A tryptophan sits in a loop of this bacterial ASCH domain-containing protein, just past the end of a β-strand rich in hydrophobic side chains. On the way into that strand, another loop carries a pair of glutamates. This stretch is the core of the site for a 93-residue minibinder, which we follow through rounds of swaps, each made on the current lead, the best design so far. All structures and binding effects here are model predictions, and experiments might tell a different story.

The target: MKQATSPSVWWFEKNKEELPKVGDIAIVTDWNGNPKAIIRTTKVEIVKYKDITPEYAQLEGEGNKTLEYWKKVHWDYYTEEMNKFGEKPNEEMKIVCEYFETIW

The starting binder: MSRLLALRIREKDNTDDEIDVELIDVEADGGRLSLKFRVRTPDGREYMLQIEVDVDADGDVVSKEYVVSDDGDVEVEAVRSGSFFRVEVILLR

In silico complex, binder last:
Amino acid sequence: MKQATSPSVWWFEKNKEELPKVGDIAIVTDWNGNPKAIIRTTKVEIVKYKDITPEYAQLEGEGNKTLEYWKKVHWDYYTEEMNKFGEKPNEEMKIVCEYFETIW
Amino acid sequence: MSRLLALRIREKDNTDDEIDVELIDVEADGGRLSLKFRVRTPDGREYMLQIEVDVDADGDVVSKEYVVSDDGDVEVEAVRSGSFFRVEVILLR
């Protein structure tokens, strides 16, 4: 089953980083730095927060996989990261819908 | 919360060519990860790329080493990118 992750475009712009690209490989580690999974980016789409769909929320698979839960968790997440710079999320903000497959 | 080390393998001066990257072996021991990839370029060249990564108890990458079989023309750059550590492997001609 494919999974996704949803960083904000704001994060990449704030940190002056390139957006994810198809073919990128990432190593997922736990809190102690132990490798737990390897993923490969398969698709990247830019979608406004307000336009995130229930289908996408289910694919990402957080919590009960509902859009309502997805929005709550991600709004809190973006709020926490943006507050560090005195900024706030909004419904028009761009989200990087990064799809991946687990390869290890 | 998980940490990510991002790797990008690309050809020099090429933004659109598709390369085929296949993970063929993974060894993990404590905080050390050894990855072996088979890399195929669109023009039919093939390399074996082995990447060794050490991650400390805080989840930070503290060392990395790269070995390319067949002495192919590659250049490896490591780029720290926010909370990600990104490694770019540049295939040379």
């Amino acid at each position: 089953m494919k999974q996704a992750t949803s960083p904000s475009v704001w994060w990449f712009e704030k940190n002056k980083e390139e957006l994810p690209k198809v073919g990128d490989i990432a190593i997922v580690t736990d809190w102690n730095g132990n490798p737990k999974a390897i993923i490969r980016t398969t698709k990247v789409e830019i979608v406004k927060y307000k336009d995130i769909t229930p289908e996408y929320a289910q694919l990402e698979g957080e919590g009960n996989k509902t859009l309502e839960y997805w929005k709550k968790v991600h709004w809190d997440y973006y709020t926490e990261e943006m507050n560090k710079f005195g900024e706030k999320p909004n419904e028009e903000m761009k989200i990087v819908c990064e799809y991946f497959e687990t390869i290890w | 919360m998980s940490r990510l080390l991002a790797l990008r393998i690309r050809e020099k001066d090429n933004t659109d060519d598709e390369i085929d990257v296949e993970l063929i072996d993974v060894e993990a021991d404590g905080g050390r990860l050894s990855l072996k990839f088979r890399v195929r370029t669109p023009d039919g060249r093939e390399y074996m790329l082995q990447i060794e990564v050490d991650v400390d108890a805080d989840g930070d990458v503290v060392s990395k080493e790269y070995v390319v079989s067949d002495d192919g023309d590659v250049e490896v750059e490591a780029v720290r990118s926010g909370s990600f550590f990104r490694v770019e492997v540049i295939l040379l001609r």

The binder's first strand pairs with the target's strand, making backbone hydrogen bonds from binder Arg3, Leu5 and Leu7 to target Thr29, Ile27 and Ile25, respectively. The loop tryptophan is target Trp31, and the glutamates are target Glu17 and Glu18. Swaps always refer to the binder.

In round 1, introducing L5F+L7D into the binder lowers its predicted affinity for the target. The leucines rest against target Ile27 and Ile25, while the variant has no dependable placement. Aspartate beside a hydrophobic isoleucine is a plausible culprit, since burying a charge is costly, but the bulkier phenylalanine could contribute too.

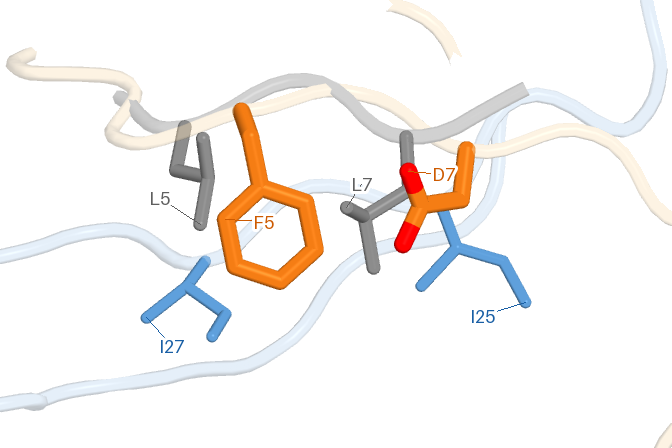
L5F+L7D beside target Ile25 and Ile27, with old side chains in gray, new ones in orange and target residues in blue. Dashes in these pictures mark polar contacts in a single prediction; a bond that most other predictions lack is treated as absent in the text.

Round 2 puts L5M+F37M in the binder: likely a poorer binder than the current lead. Binder Leu5 and Phe37 cover target Ile27 and Ile25, and where the methionines would sit is uncertain. Methionine is also nonpolar but more flexible, so hydrophobicity alone may not be enough here.

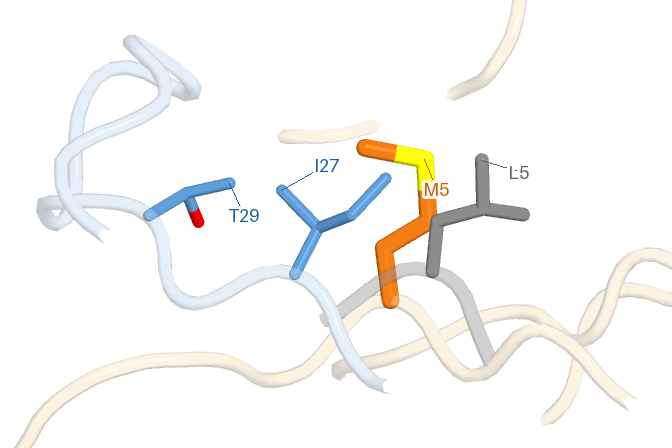
L5M with target Ile27 and Thr29.

The V26I+F37T variant of round 3 is expected to lose affinity for the target. In the current lead, binder Val26 nestles against target Ile38 and Trp104, and binder Phe37 against target Ile25. No reliable complex emerges for the variant. Trading a large ring for a small, polar threonine may leave that isoleucine poorly covered.

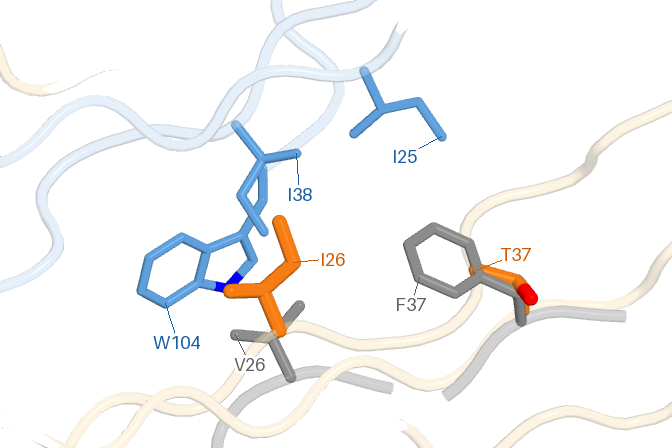
V26I+F37T laid onto the earlier design's pose, with target Ile25, Ile38 and Trp104.

In round 4, the predictions suggest that S81V+G82R binds the target less strongly than the current lead. Binder Ser81 hydrogen-bonds to target Glu17, which a valine side chain cannot do. Binder Gly82 only grazes target Trp11 and Glu17, and its loop may need glycine's flexibility. The variant's position is too uncertain to check either idea.

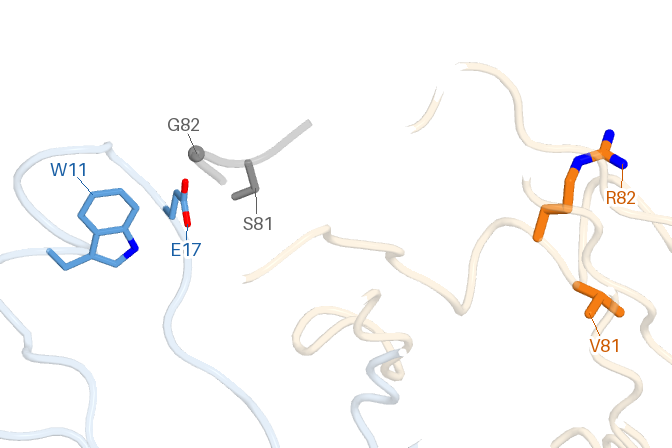
S81V+G82R overlaid on the earlier design's pose, with target Trp11 and Glu17.

Here's my read on the prediction for round 5, L7T+F37Y: probably a loss in affinity. Both original side chains lean on target Ile25, and both replacements bring a hydroxyl group. The variant finds no convincing fit, perhaps because that nonpolar side chain offers a hydroxyl no hydrogen-bond partner.

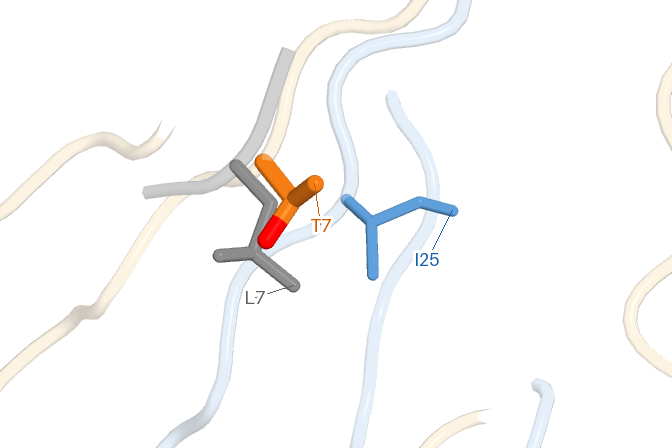
L7T next to target Ile25.

In round 6, the V55I+D58E variant's modelled engagement with the target likely remains steady. Binder Val55 lies against target Gly33, whereas isoleucine just brushes Gly33 and Thr29. Neither acidic residue at binder position 58 keeps a lasting contact. These are conservative changes at the margin, and the starting design remains the current lead.

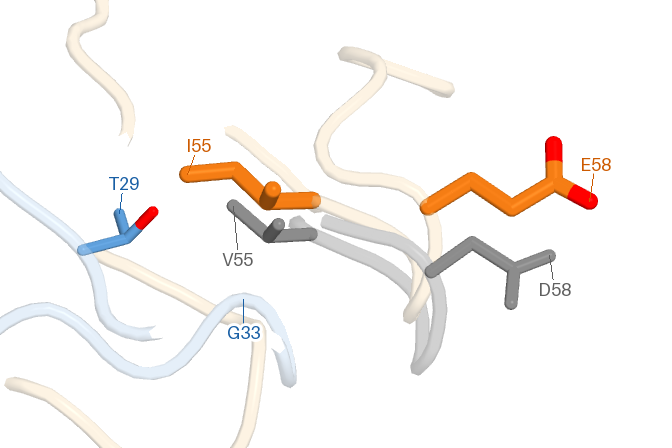
V55I+D58E with target Thr29 and Gly33.

Introducing L7I+R8E in round 7 lowers the binder's computed affinity. Binder Arg8 forms salt bridges with target Glu18 and Asp24 and hydrogen-bonds to the backbone of Leu19, despite lying against the target's positive Lys21. Glutamate would face those acids with a like charge. Repulsion is a reasonable guess, though the variant cannot be placed reliably and also alters the leucine touching target Ile25.

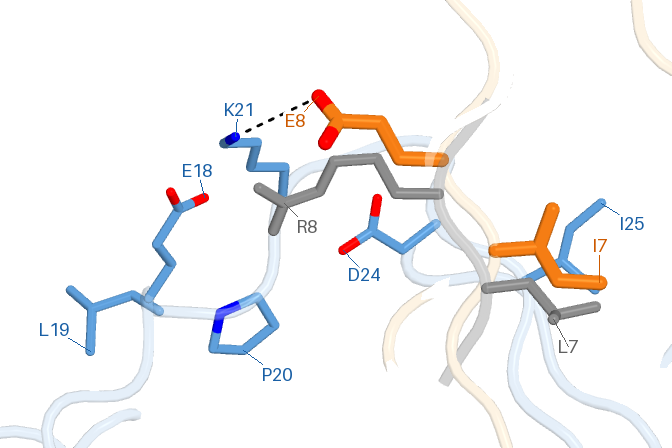
L7I+R8E with target Glu18, Leu19, Pro20, Lys21, Asp24 and Ile25.

Round 8 puts L5I+E18M in the binder: likely a far better binder than the current lead, by prediction. Binder Ile5 keeps leucine's backbone hydrogen bond and side-chain contact with target Ile27, and binder position 18 has no consistent contact before or after. The contacts therefore don't explain the jump. Isoleucine's β-branched shape favors strands and might steady the pairing, but neither swap is tested alone. Both carry forward.

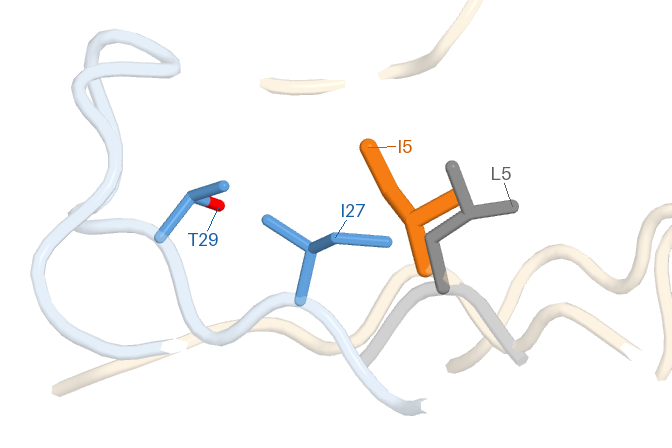
L5I with target Ile27 and Thr29.

Round 9's R3K+D58G variant is predicted to lose a great deal of affinity. Like arginine, binder Lys3 pairs with the backbone of target Thr29 and rests on Trp31, while binder position 58 skims that tryptophan either way. The contacts offer no explanation, although glycine could loosen the binder's loop.

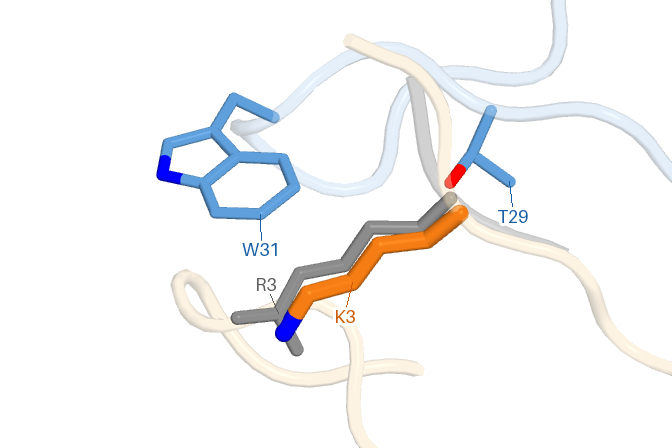
R3K beside target Thr29 and Trp31.

In round 10, it seems from the modelling that A6F+A28S binds more strongly than the current lead. Binder Ala6 hardly reaches target Ile25 and Ala26, but phenylalanine settles onto Ala26, whose small side chain presumably leaves room for a ring. Binder position 28 touches target Pro35 as either alanine or serine. The added packing may help, though the serine could matter too. The pair joins the current lead.

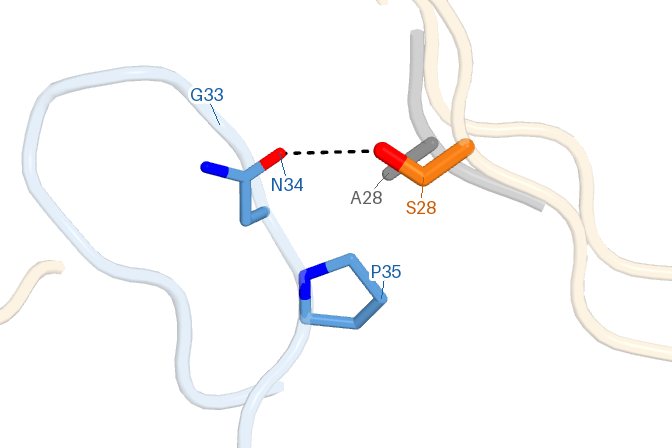
A28S with target Gly33, Asn34 and Pro35.

My read on round 11, R3I+I5V: probably a loss in predicted affinity. Binder Val5 retains the contacts with target Ile27, but binder position 3 leaves target Thr29 and Trp31 for Ala26. The start of the chain rearranges: binder Ser2 takes over the Thr29 backbone bond, binder Met1 moves from Trp31 to target Val28 and Lys36, and binder Leu4 loses Val28. Uncovering the tryptophan may be part of the cost.

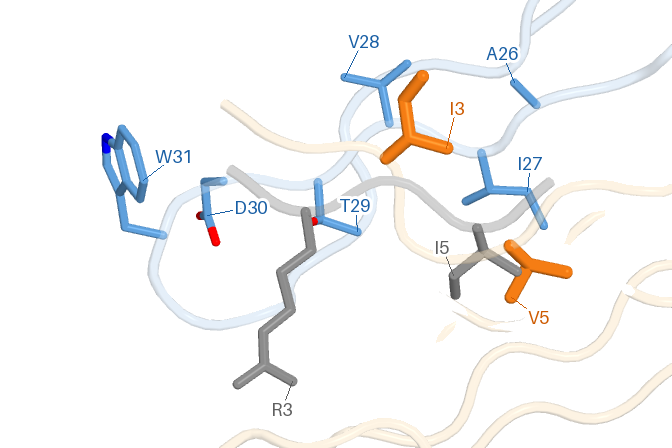
R3I+I5V along target residues Ala26 through Trp31.

With L7W+F84L in round 12, modelled engagement with the target likely fades sharply. Binder Leu7 sits on target Ile25 and binder Phe84 on target Trp11, and the variant yields no trustworthy arrangement. Tryptophan may be too large for the seam between the paired strands, while leucine gives up a contact between aromatic side chains.

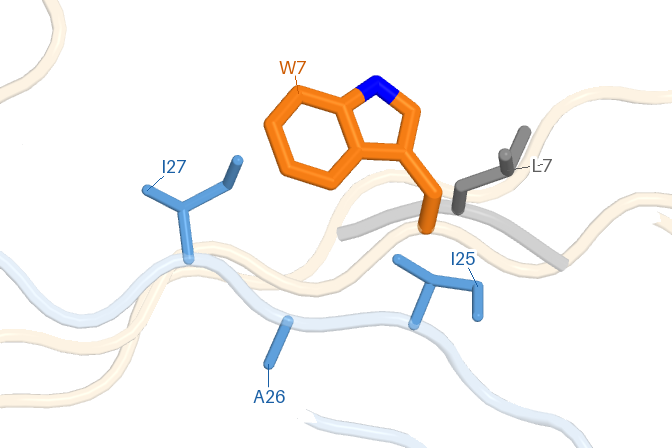
L7W with target Ile25, Ala26 and Ile27.

Introducing I5F+V21Y in round 13 greatly lowers predicted affinity. Binder Phe5 holds the backbone bond to target Ile27, but its side chain shifts onto Thr29. Binder Tyr21 trades valine's backbone hydrogen bond to target Arg40 for a bond to the backbone of Gly23, and lies against Gly23, Ile25 and Arg40. Binder Arg86 also loses a salt bridge to target Glu17. The new contacts apparently don't repay what they displace.

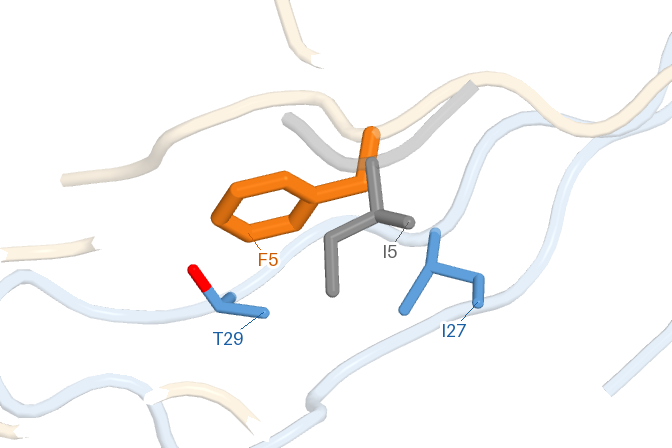
I5F with target Ile27 and Thr29.

Round 14 puts M1W+R8E in the binder: likely a much poorer binder than the current lead, as modelled. Binder position 1 abandons target Trp31 for Lys2, Val28, Ile39 and Phe100. Binder Glu8 holds no stable contact, so the arginine's links to target Glu18, Asp24 and Leu19 vanish. Both variants with this charge reversal fall behind, which casts suspicion on it without isolating it.

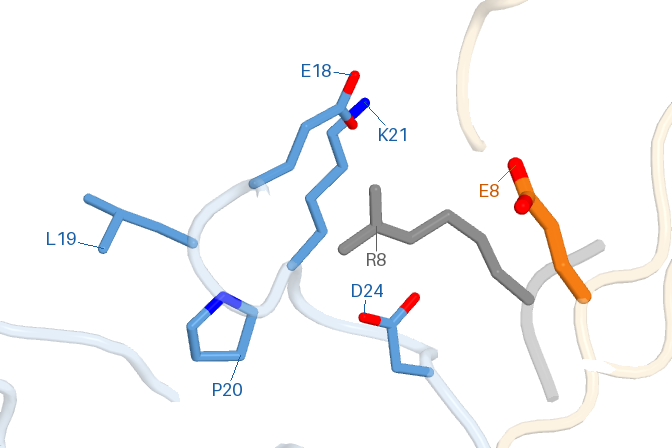
R8E with target Glu18, Leu19, Pro20, Lys21 and Asp24.

The R3I+V21W variant in round 15 is expected to lose affinity. This time binder Ile3 stays with target Thr29 and Trp31. Binder Trp21 spreads over target Gly23, Ile25, Arg40 and Ile103 but drops the backbone hydrogen bond to Arg40, and binder Phe84 comes off target Trp11. As with tyrosine, a big ring at position 21 may nudge the binder out of place.

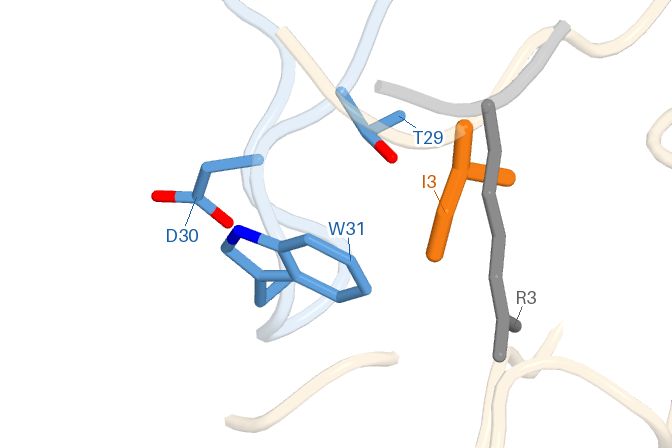
R3I with target Thr29, Asp30 and Trp31.

In round 16, A57P+V79R seems in the predictions to bind more strongly than the current lead. Neither original residue has a persistent target contact. Now binder Arg79 forms a salt bridge with target Glu17, binder Pro57 lightly touches target Trp31, and binder Arg3 gains a hydrogen bond to that tryptophan's backbone. Charge pairing and a stiffer loop could each contribute, and both swaps are kept.

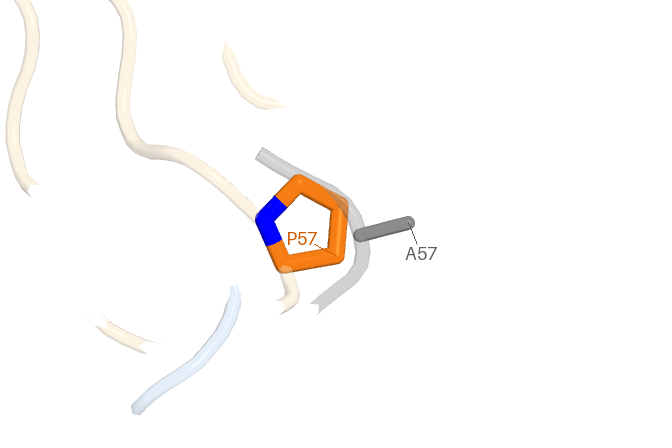
A57P, with no target residue near enough to be drawn.

Here's my read on R3I+F84R in round 17: probably a loss in computed affinity. Binder Ile3 keeps the pairing with target Thr29 and the packing against Trp31, but not the hydrogen bond to Trp31's backbone. Binder Arg84 makes only glancing contact with target Trp11, where phenylalanine sits snugly. A new backbone hydrogen bond from binder Thr15 to target Lys21 seems insufficient to compensate.

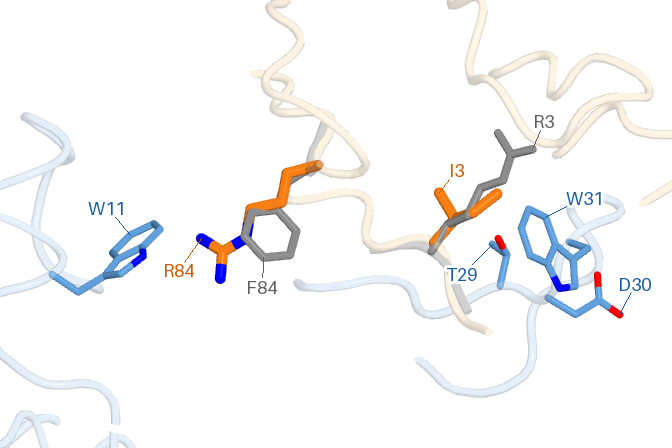
R3I+F84R with target Trp11, Thr29, Asp30 and Trp31.

In round 18, the F6V+L33V variant's predicted engagement likely fades. Binder Val6 scarcely reaches target Ile25 and Ala26, much like the original alanine, while binder Val33 still meets target Pro35. The hydrogen bonds from binder Arg3 to target Trp31 and binder Val21 to target Arg40 also disappear. The smaller side chains may leave the interface underfilled.

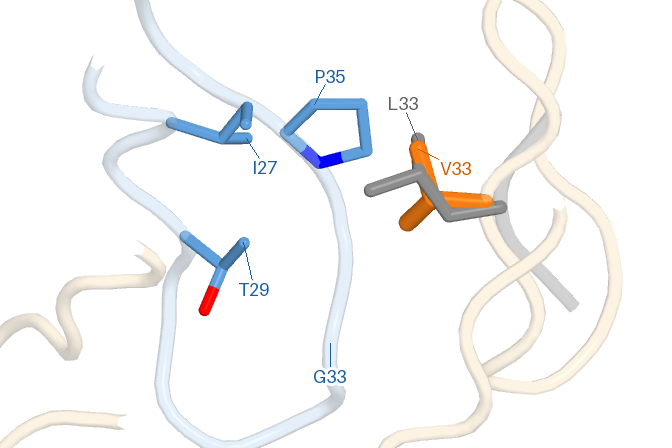
L33V with target Ile27, Thr29, Gly33 and Pro35.

Introducing M1D+S2Y in round 19 keeps predicted affinity about where it is. Binder Asp1 only brushes target Asp30 and Trp31, giving up methionine's packing on the tryptophan. Binder Tyr2 lies against target Val28, Thr29 and Lys36, replacing serine's faint contacts. The loss and gain may cancel, and the current lead stays.

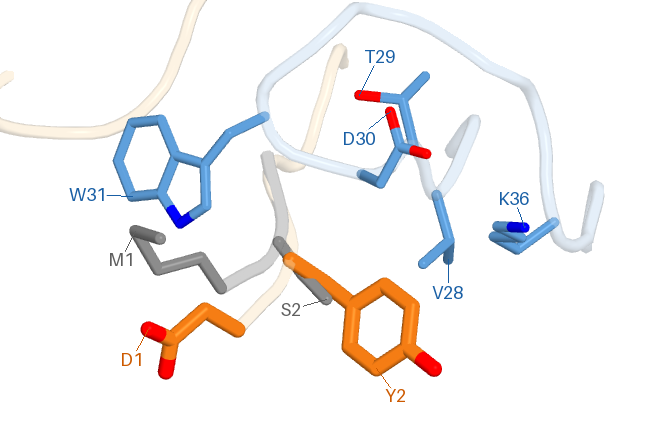
M1D+S2Y with target Val28, Thr29, Asp30, Trp31 and Lys36.

The best design overall comes from round 16. It carries L5I+A6F+E18M+A28S+A57P+V79R, has a confidently modelled interface and is predicted to bind far better than the start.

Its sequence: MSRLIFLRIREKDNTDDMIDVELIDVESDGGRLSLKFRVRTPDGREYMLQIEVDVDPDGDVVSKEYVVSDDGDVEVEARRSGSFFRVEVILLR

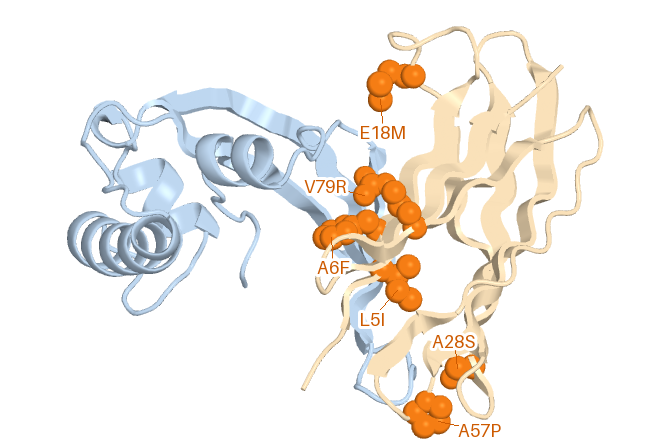
The whole final complex, with the target in pale blue, the binder in pale orange and side chains that differ from the start as orange spheres.

For this target, the predictions favor a binder strand that pairs with target Ile25, Ile27 and Thr29, backed by well-sized hydrophobic side chains. On the binder, that means isoleucine at 5, phenylalanine at 6, leucine at 7 and phenylalanine at 37. Binder Leu23 and Val26 extend the packing to target Trp104, binder Met18 ends up against target Val22, and binder Phe84 gives target Trp11 an aromatic partner.

Around that core, they favor arginine: at binder position 3 for target Trp31, at 8 for target Glu18 and Asp24, and at 79 and 86 for target Glu17, which also takes a hydrogen bond from binder Ser81. They disfavor designs with an acid at binder position 8, polar groups facing target Ile25, bulky rings at 5, 7 or 21, or lysine or isoleucine at 3. Since every swap comes with a partner, these preferences are inferences, firmest where several rounds agree.